A tryptophan stands out among the lysines and arginines of a mostly helical site on this target, an ABM domain-containing protein from a Marinimicrobia bacterium. The binder is a 68-residue minibinder.

Target: MALANTPKPPYYAVIFTSQHTGKEKEEYGRTSAKMVDLANKQPGFLGVDSVRDESGKGITSVYWKDKESIDAWRNHPKHKKVKKRGRAIWYENYFLRIAKVEKDYGKI

Starting binder: QPYSKEEIEALFARLSYLVERGKRSGNLTARQIAEMAEKDIAEHKNNPPTAFEFELLADDAADLRKKI

Folding the sequences together gives this model.
């Protein structure tokens, strides 16, 4: 999977850290991929970086143009339904951080 | 699995019909739902959906029906 290629700052990062329960791993994999595709179609989506290791610990960073775009995605009905199942079945623990990216640099 | 083979087949038939109309809709959201649902139908060609997947696809069908 290619690294996110975001425009010049400022923009926002929503950083989701989680520990997977190990339940329904194949369905989770399919559903999470569909949610990335759906997010990609949302206004203000700028990109995503995501990894999950063998222990089920994962980090997903989604980049957004503004807070309004983050709010719209948070309230998307399909996303809300998928998040509810994640809280009930897929995630043992999780945490979400919303940060403003003021500078970036590197090699993409 | 609470959904019968017949119920799954009926959903996919209904969804396929709505997808074809949605792809031609003037509503951008309907076109996006239709394009994603088309991929989902193809993914389940040889694999029935789970109960949760069924419910998400049923929501797509209902949403398309309202928007077209």

All structures and binding outcomes here are predictions from a modeled interface, not measurements. Each round mutates the best design so far, called the reference, and is compared with it.

## Round 1: D40E

Problem: Binder D40, in helix 2, lies against target K34 and forms a salt bridge with it. What does the longer acid of D40E do?

Solution: Predicted binding is about the same, so the reference stays. E40 keeps both interactions, which suggests that K34 accommodates either length.

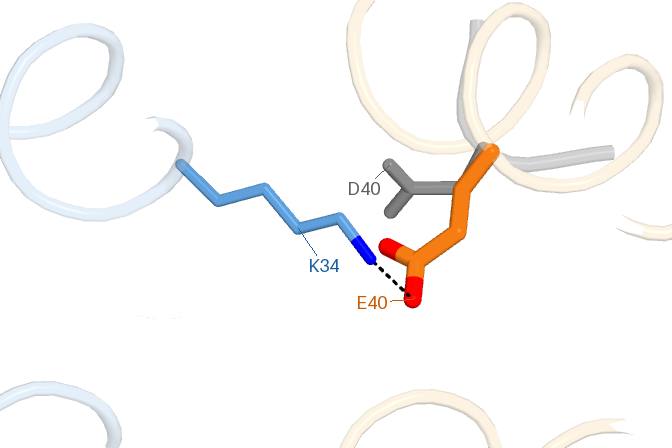
D40E beside target K34, with the old side chain gray, the new one orange and target residues blue. The close-ups each come from a single predicted structure, whose polar contacts are dashed; the text follows the consensus of the predictions, so the two can differ.

## Round 2: E53A

Problem: Binder E53, in helix 3, pairs with target R30 but sits near the like-charged target E27. How does E53A fare?

Solution: It is predicted to weaken binding and is dropped. A53 only grazes E27, while binder D60 gains a salt bridge to target K34. The lost R30 pairing probably outweighs any relief from repulsion.

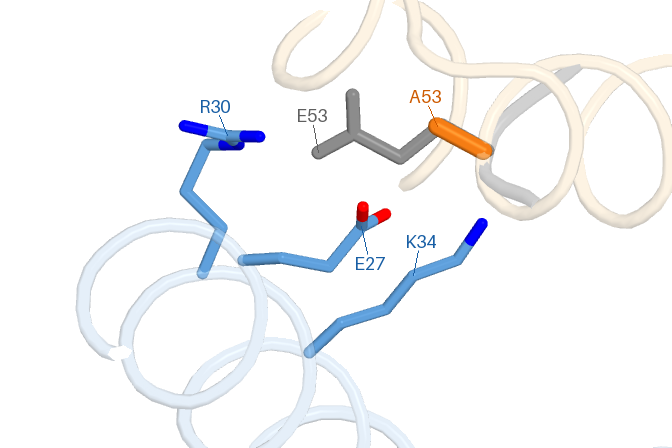
E53A with target E27, R30 and K34.

## Round 3: D60E

Problem: Binder D60, in helix 3, forms a salt bridge with target K78. What follows from D60E?

Solution: The mutation is predicted to weaken binding greatly and is discarded. No reliable bound arrangement emerges. With the charge unchanged, the extra length may be the difficulty.

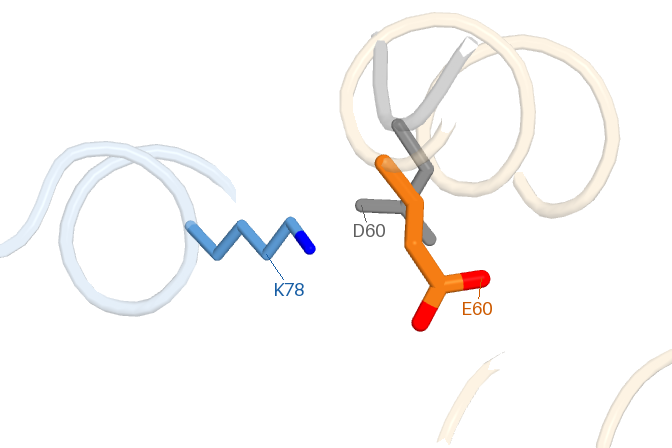
D60E beside target K78.

## Round 4: H44W, T50R, E55V

Problem: Binder loop residue T50 contacts and hydrogen-bonds to target E27, while binder H44 and E55 just brush target K34 and K81, respectively. What do H44W, T50R and E55V do together?

Solution: They are predicted to weaken binding sharply and are dropped. The binder's placement becomes uncertain. Losing the threonine's hydrogen bond could contribute, but no mutation is tested alone.

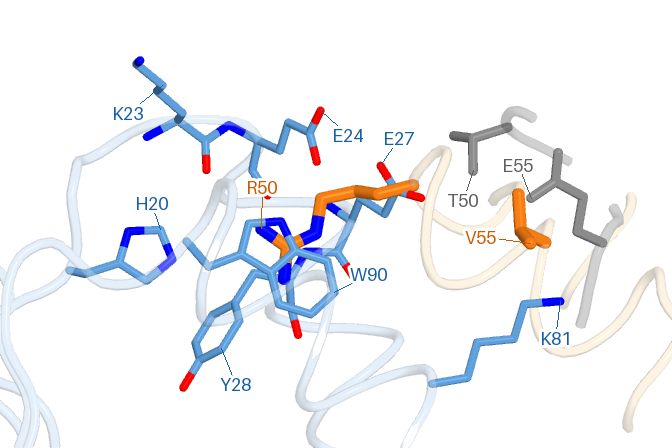
T50R and E55V laid onto the reference pose, near target residues including E27, K81 and W90.

## Round 5: E53Q

Problem: E53Q swaps the binder acid near target E27 and R30 for a neutral amide of similar size. What is the effect?

Solution: Much weaker binding is predicted, and the reference stays. There is no dependable pose. Like alanine, glutamine cannot form the R30 salt bridge, though the contacts do not explain why it fares worse.

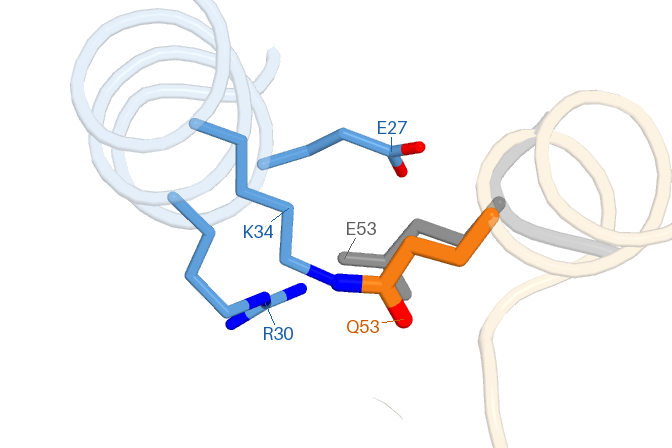
E53Q with target E27, R30 and K34.

## Round 6: L57M

Problem: Binder L57, in helix 3, makes no lasting contact with the target. How does L57M compare?

Solution: It is predicted to strengthen binding and becomes the reference. M57 has no lasting contact either. Elsewhere, binder E35 pairs with target K41, binder E43 meets target R30, and binder F52 trades target K81 for E27. The benefit seems indirect, perhaps from how the binder's helices settle.

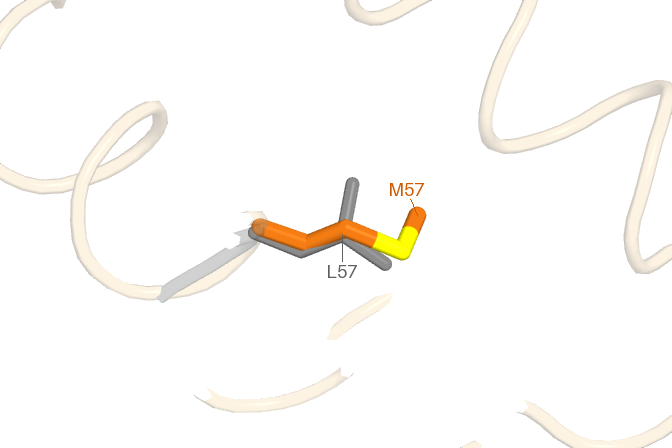
L57M, with no target residue close enough to draw.

## Round 7: E43F

Problem: Binder E43, in helix 2, now rests against target R30. What happens with E43F?

Solution: Predicted binding hardly changes, and the mutation is not kept. F43 also rests on R30, while binder E35 loses its bridge to target K41. An aromatic ring can lie along arginine, which may make this an even trade.

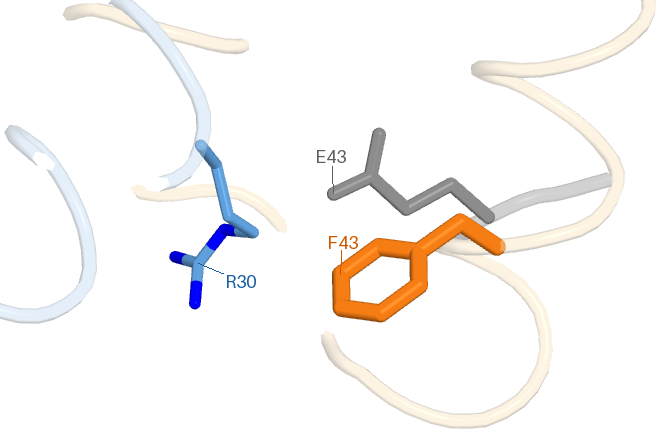
E43F beside target R30.

## Round 8: F52I

Problem: Binder F52, in helix 3, sits against target E27, V82, R85 and W90. What does the branched side chain of F52I do?

Solution: It is predicted to weaken binding greatly and is dropped. I52 keeps the other partners but loses W90, and binder E35, E43 and L56 lose contacts too. Reaching the tryptophan with a broad ring probably helps seat the binder.

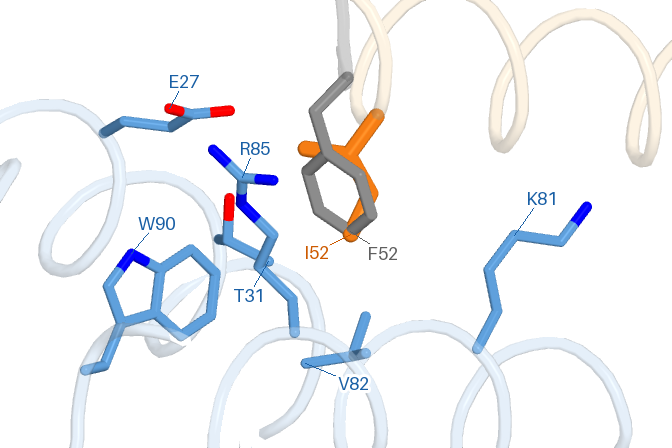
F52I among target E27, T31, K81, V82, R85 and W90.

## Round 9: Q32E

Problem: Binder Q32, in helix 2, touches target K41 and hydrogen-bonds to its backbone. How does Q32E fare beside this lysine?

Solution: The prediction is far weaker binding, so Q32 stays. E32 still touches K41 but loses the hydrogen bond. A likely reason is that glutamine's amide can donate to a backbone carbonyl, whereas a carboxylate cannot.

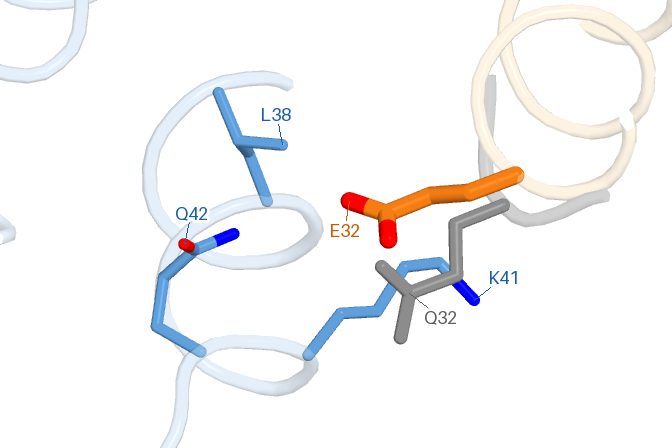
Q32E with target L38, K41 and Q42.

## Round 10: T29I, A51K, L56M

Problem: Binder T29 in helix 2 and A51 in helix 3 have no stable target contacts, and binder L56 leans on target K81. What comes of T29I, A51K and L56M?

Solution: Together they are predicted to strengthen binding greatly, and all enter the reference. I29 meets target H76 and P77, M56 stays on K81, and K51 has no steady partner.

The pose shifts: binder L28 reaches target P43, and binder Q32 touches target L38 and hydrogen-bonds to target Q42. Target K41 loses its packing with binder Q32 and M36 and its bridge to binder E35. New nonpolar contact may explain the gain, but no single mutation can be credited.

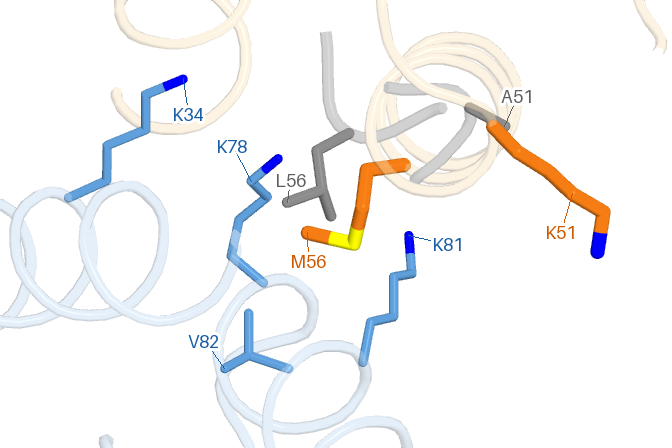
L56M and A51K with target K34, K78, K81 and V82.

## Round 11: F52L

Problem: Binder F52 now contacts target E27, T31, R85 and W90. What does F52L change?

Solution: Leucine is predicted to weaken binding substantially and is not kept. L52 retains R85 and W90 and adds target K81, but loses E27 and T31. The pose moves, and binder L28 and I29 lose their contacts. Touching W90 is apparently not enough without the ring's breadth.

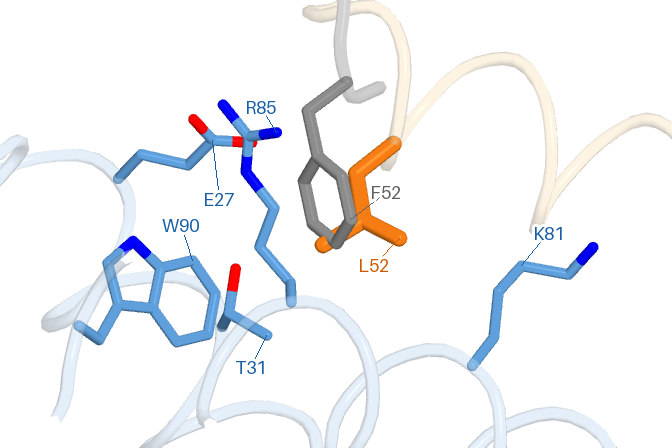
F52L among target E27, T31, K81, R85 and W90.

## Round 12: I33M

Problem: Binder I33, in helix 2, nestles against target P77 and K78. How does I33M perform?

Solution: A large loss of binding is predicted, and I33 stays. M33 finds no stable contact. The binder shifts, bringing its Q32 and M36 against target K41 and separating its L28 and I29 from the target. Compact, branched isoleucine may brace this end better than flexible methionine.

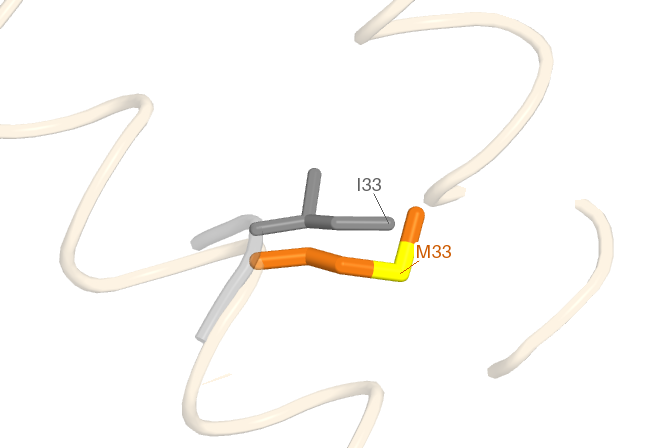
I33M, with the old binder laid onto the new pose and no target residue close enough to draw.

## Round 13: D40Y

Problem: Binder D40 still forms its salt bridge with target K34. What is the result of D40Y?

Solution: It is predicted to weaken binding and is set aside. Y40 lies against K34 without pairing charges, while binder F52 gains target V82 and binder M56 gains target K78. Since glutamate is tolerated earlier, negative charge seems to be what matters.

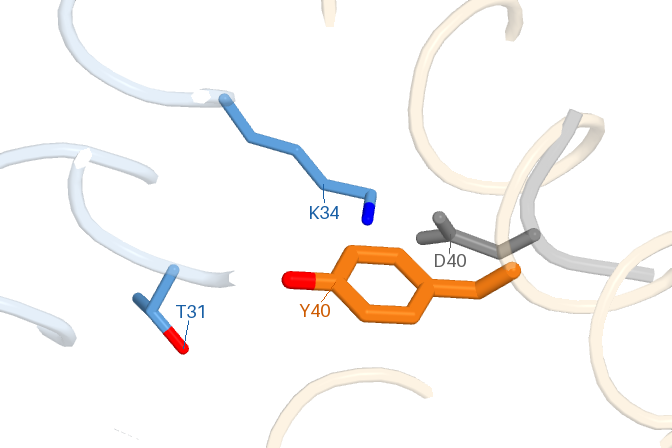
D40Y with target T31 and K34.

## Round 14: E6A, L28E, E43F

Problem: Binder E6, in helix 1, has no steady target contact, binder L28 touches target P43, and binder E43 now pairs with target K34. What do E6A, L28E and E43F do?

Solution: The set is predicted to weaken binding greatly and is dropped. Neither A6 nor E28 holds a contact, and F43 rests on target R30. Binder Q32 loses its backbone hydrogen bond and binder I33 loses target P77, though binder E35 regains target K41.

E43F makes little difference in round 7, which casts suspicion on L28E, but the reference has since changed and the cause remains open.

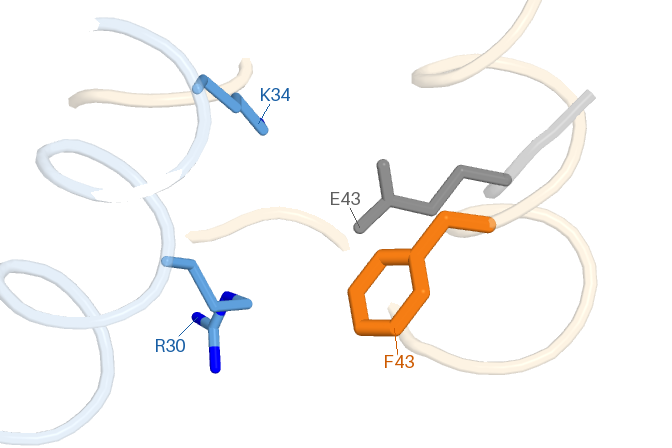
E43F with target R30 and K34.

## Round 15: M36F, F52E, M56E

Problem: Binder M36 touches target L38 and K78, binder F52 sits by target W90, and binder M56 lies along target K81. How do M36F, F52E and M56E fare?

Solution: Predicted binding falls steeply, and none is kept. The model finds no trustworthy placement. Losing the ring at 52 could be enough, judging by earlier rounds, but the effects cannot be separated.

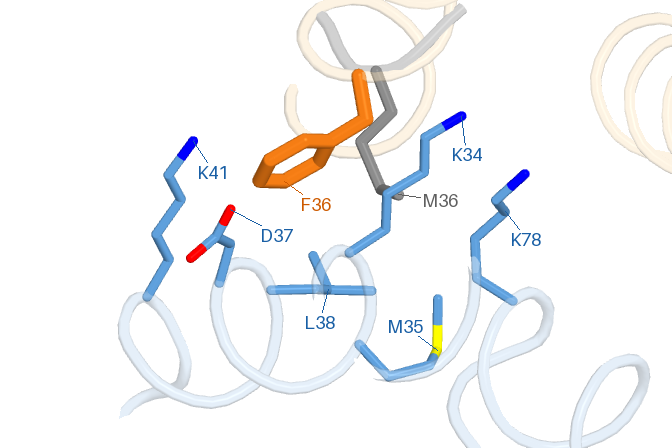
M36F laid onto the reference pose, near target K34, M35, D37, L38, K41 and K78.

## Round 16: F52K

Problem: F52K puts a positive charge where the binder's ring meets target E27, T31, R85 and W90. What follows?

Solution: It is predicted to weaken binding severely and is discarded. The bound position is unresolved. Lysine might pair with E27, but it lacks the broad flat face and could be repelled by R85.

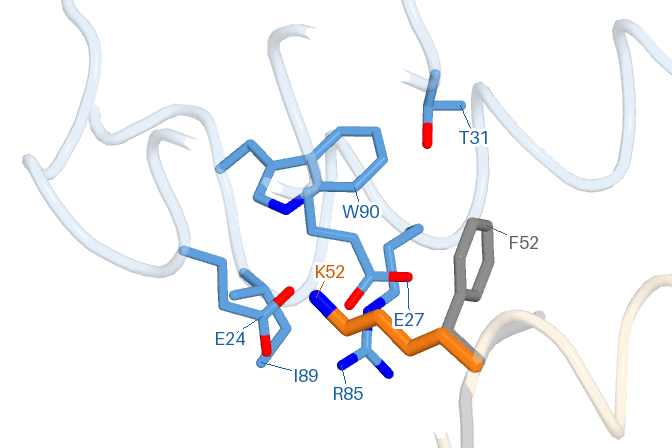
F52K laid onto the reference pose, near target E24, E27, T31, R85, I89 and W90.

## Round 17: L28K, E53A, D60T

Problem: Binder L28 contacts target P43, while binder E53 and D60 pair with target R30 and K78, respectively. What results from L28K, E53A and D60T?

Solution: The combination is predicted to weaken binding greatly, and the reference stays. No credible pose emerges. Removing acids that face a basic surface is a plausible cause, and E53A is already unfavorable alone, but each mutation's share is unknown.

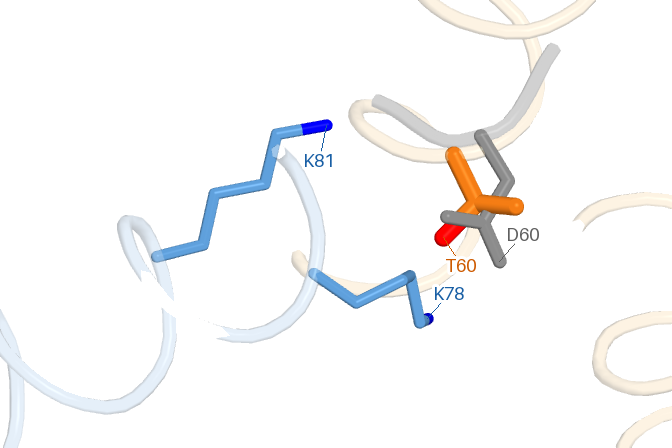
D60T laid onto the reference pose, near target K78 and K81.

## What the target wants

The best design comes from round 10 and carries T29I, A51K, L56M and L57M. It is predicted to bind far more strongly than the start, with a confidently modeled interface.

Final binder: QPYSKEEIEALFARLSYLVERGKRSGNLIARQIAEMAEKDIAEHKNNPPTKFEFEMMADDAADLRKKI

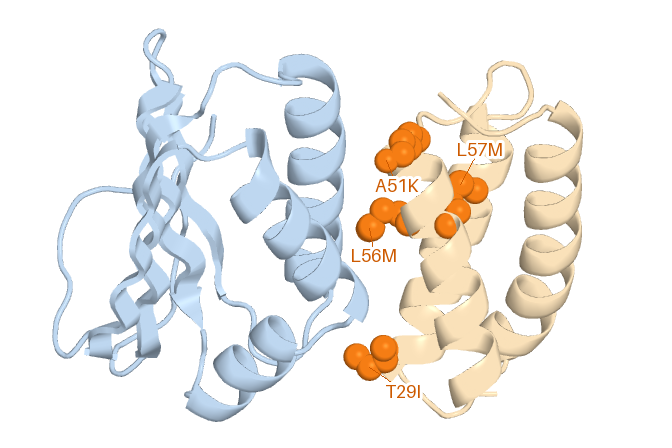
The final complex, with the target pale blue, the binder pale orange and the changed side chains as orange spheres.

The predictions favor phenylalanine at binder position 52, spanning target E27, T31, R85 and W90. Along binder helix 2, they favor isoleucine at 33 against target P77 and K78, and glutamine at 32 for the target K41 backbone. Nonpolar binder L28, I29, M36 and M56 add contact with target P43, H76, L38 and K81, respectively, though none is tested alone. Binder M57 appears to help indirectly.

The target's basic residues are best matched, in these models, by binder acids: aspartate or glutamate at 40 for K34, glutamate at 53 for R30, and aspartate at 60 for K78. The changes to avoid are replacing the ring at 52 with an aliphatic or charged side chain, neutralizing 40 or 53, lengthening the acid at 60, and placing methionine at 33 or an acid at 32.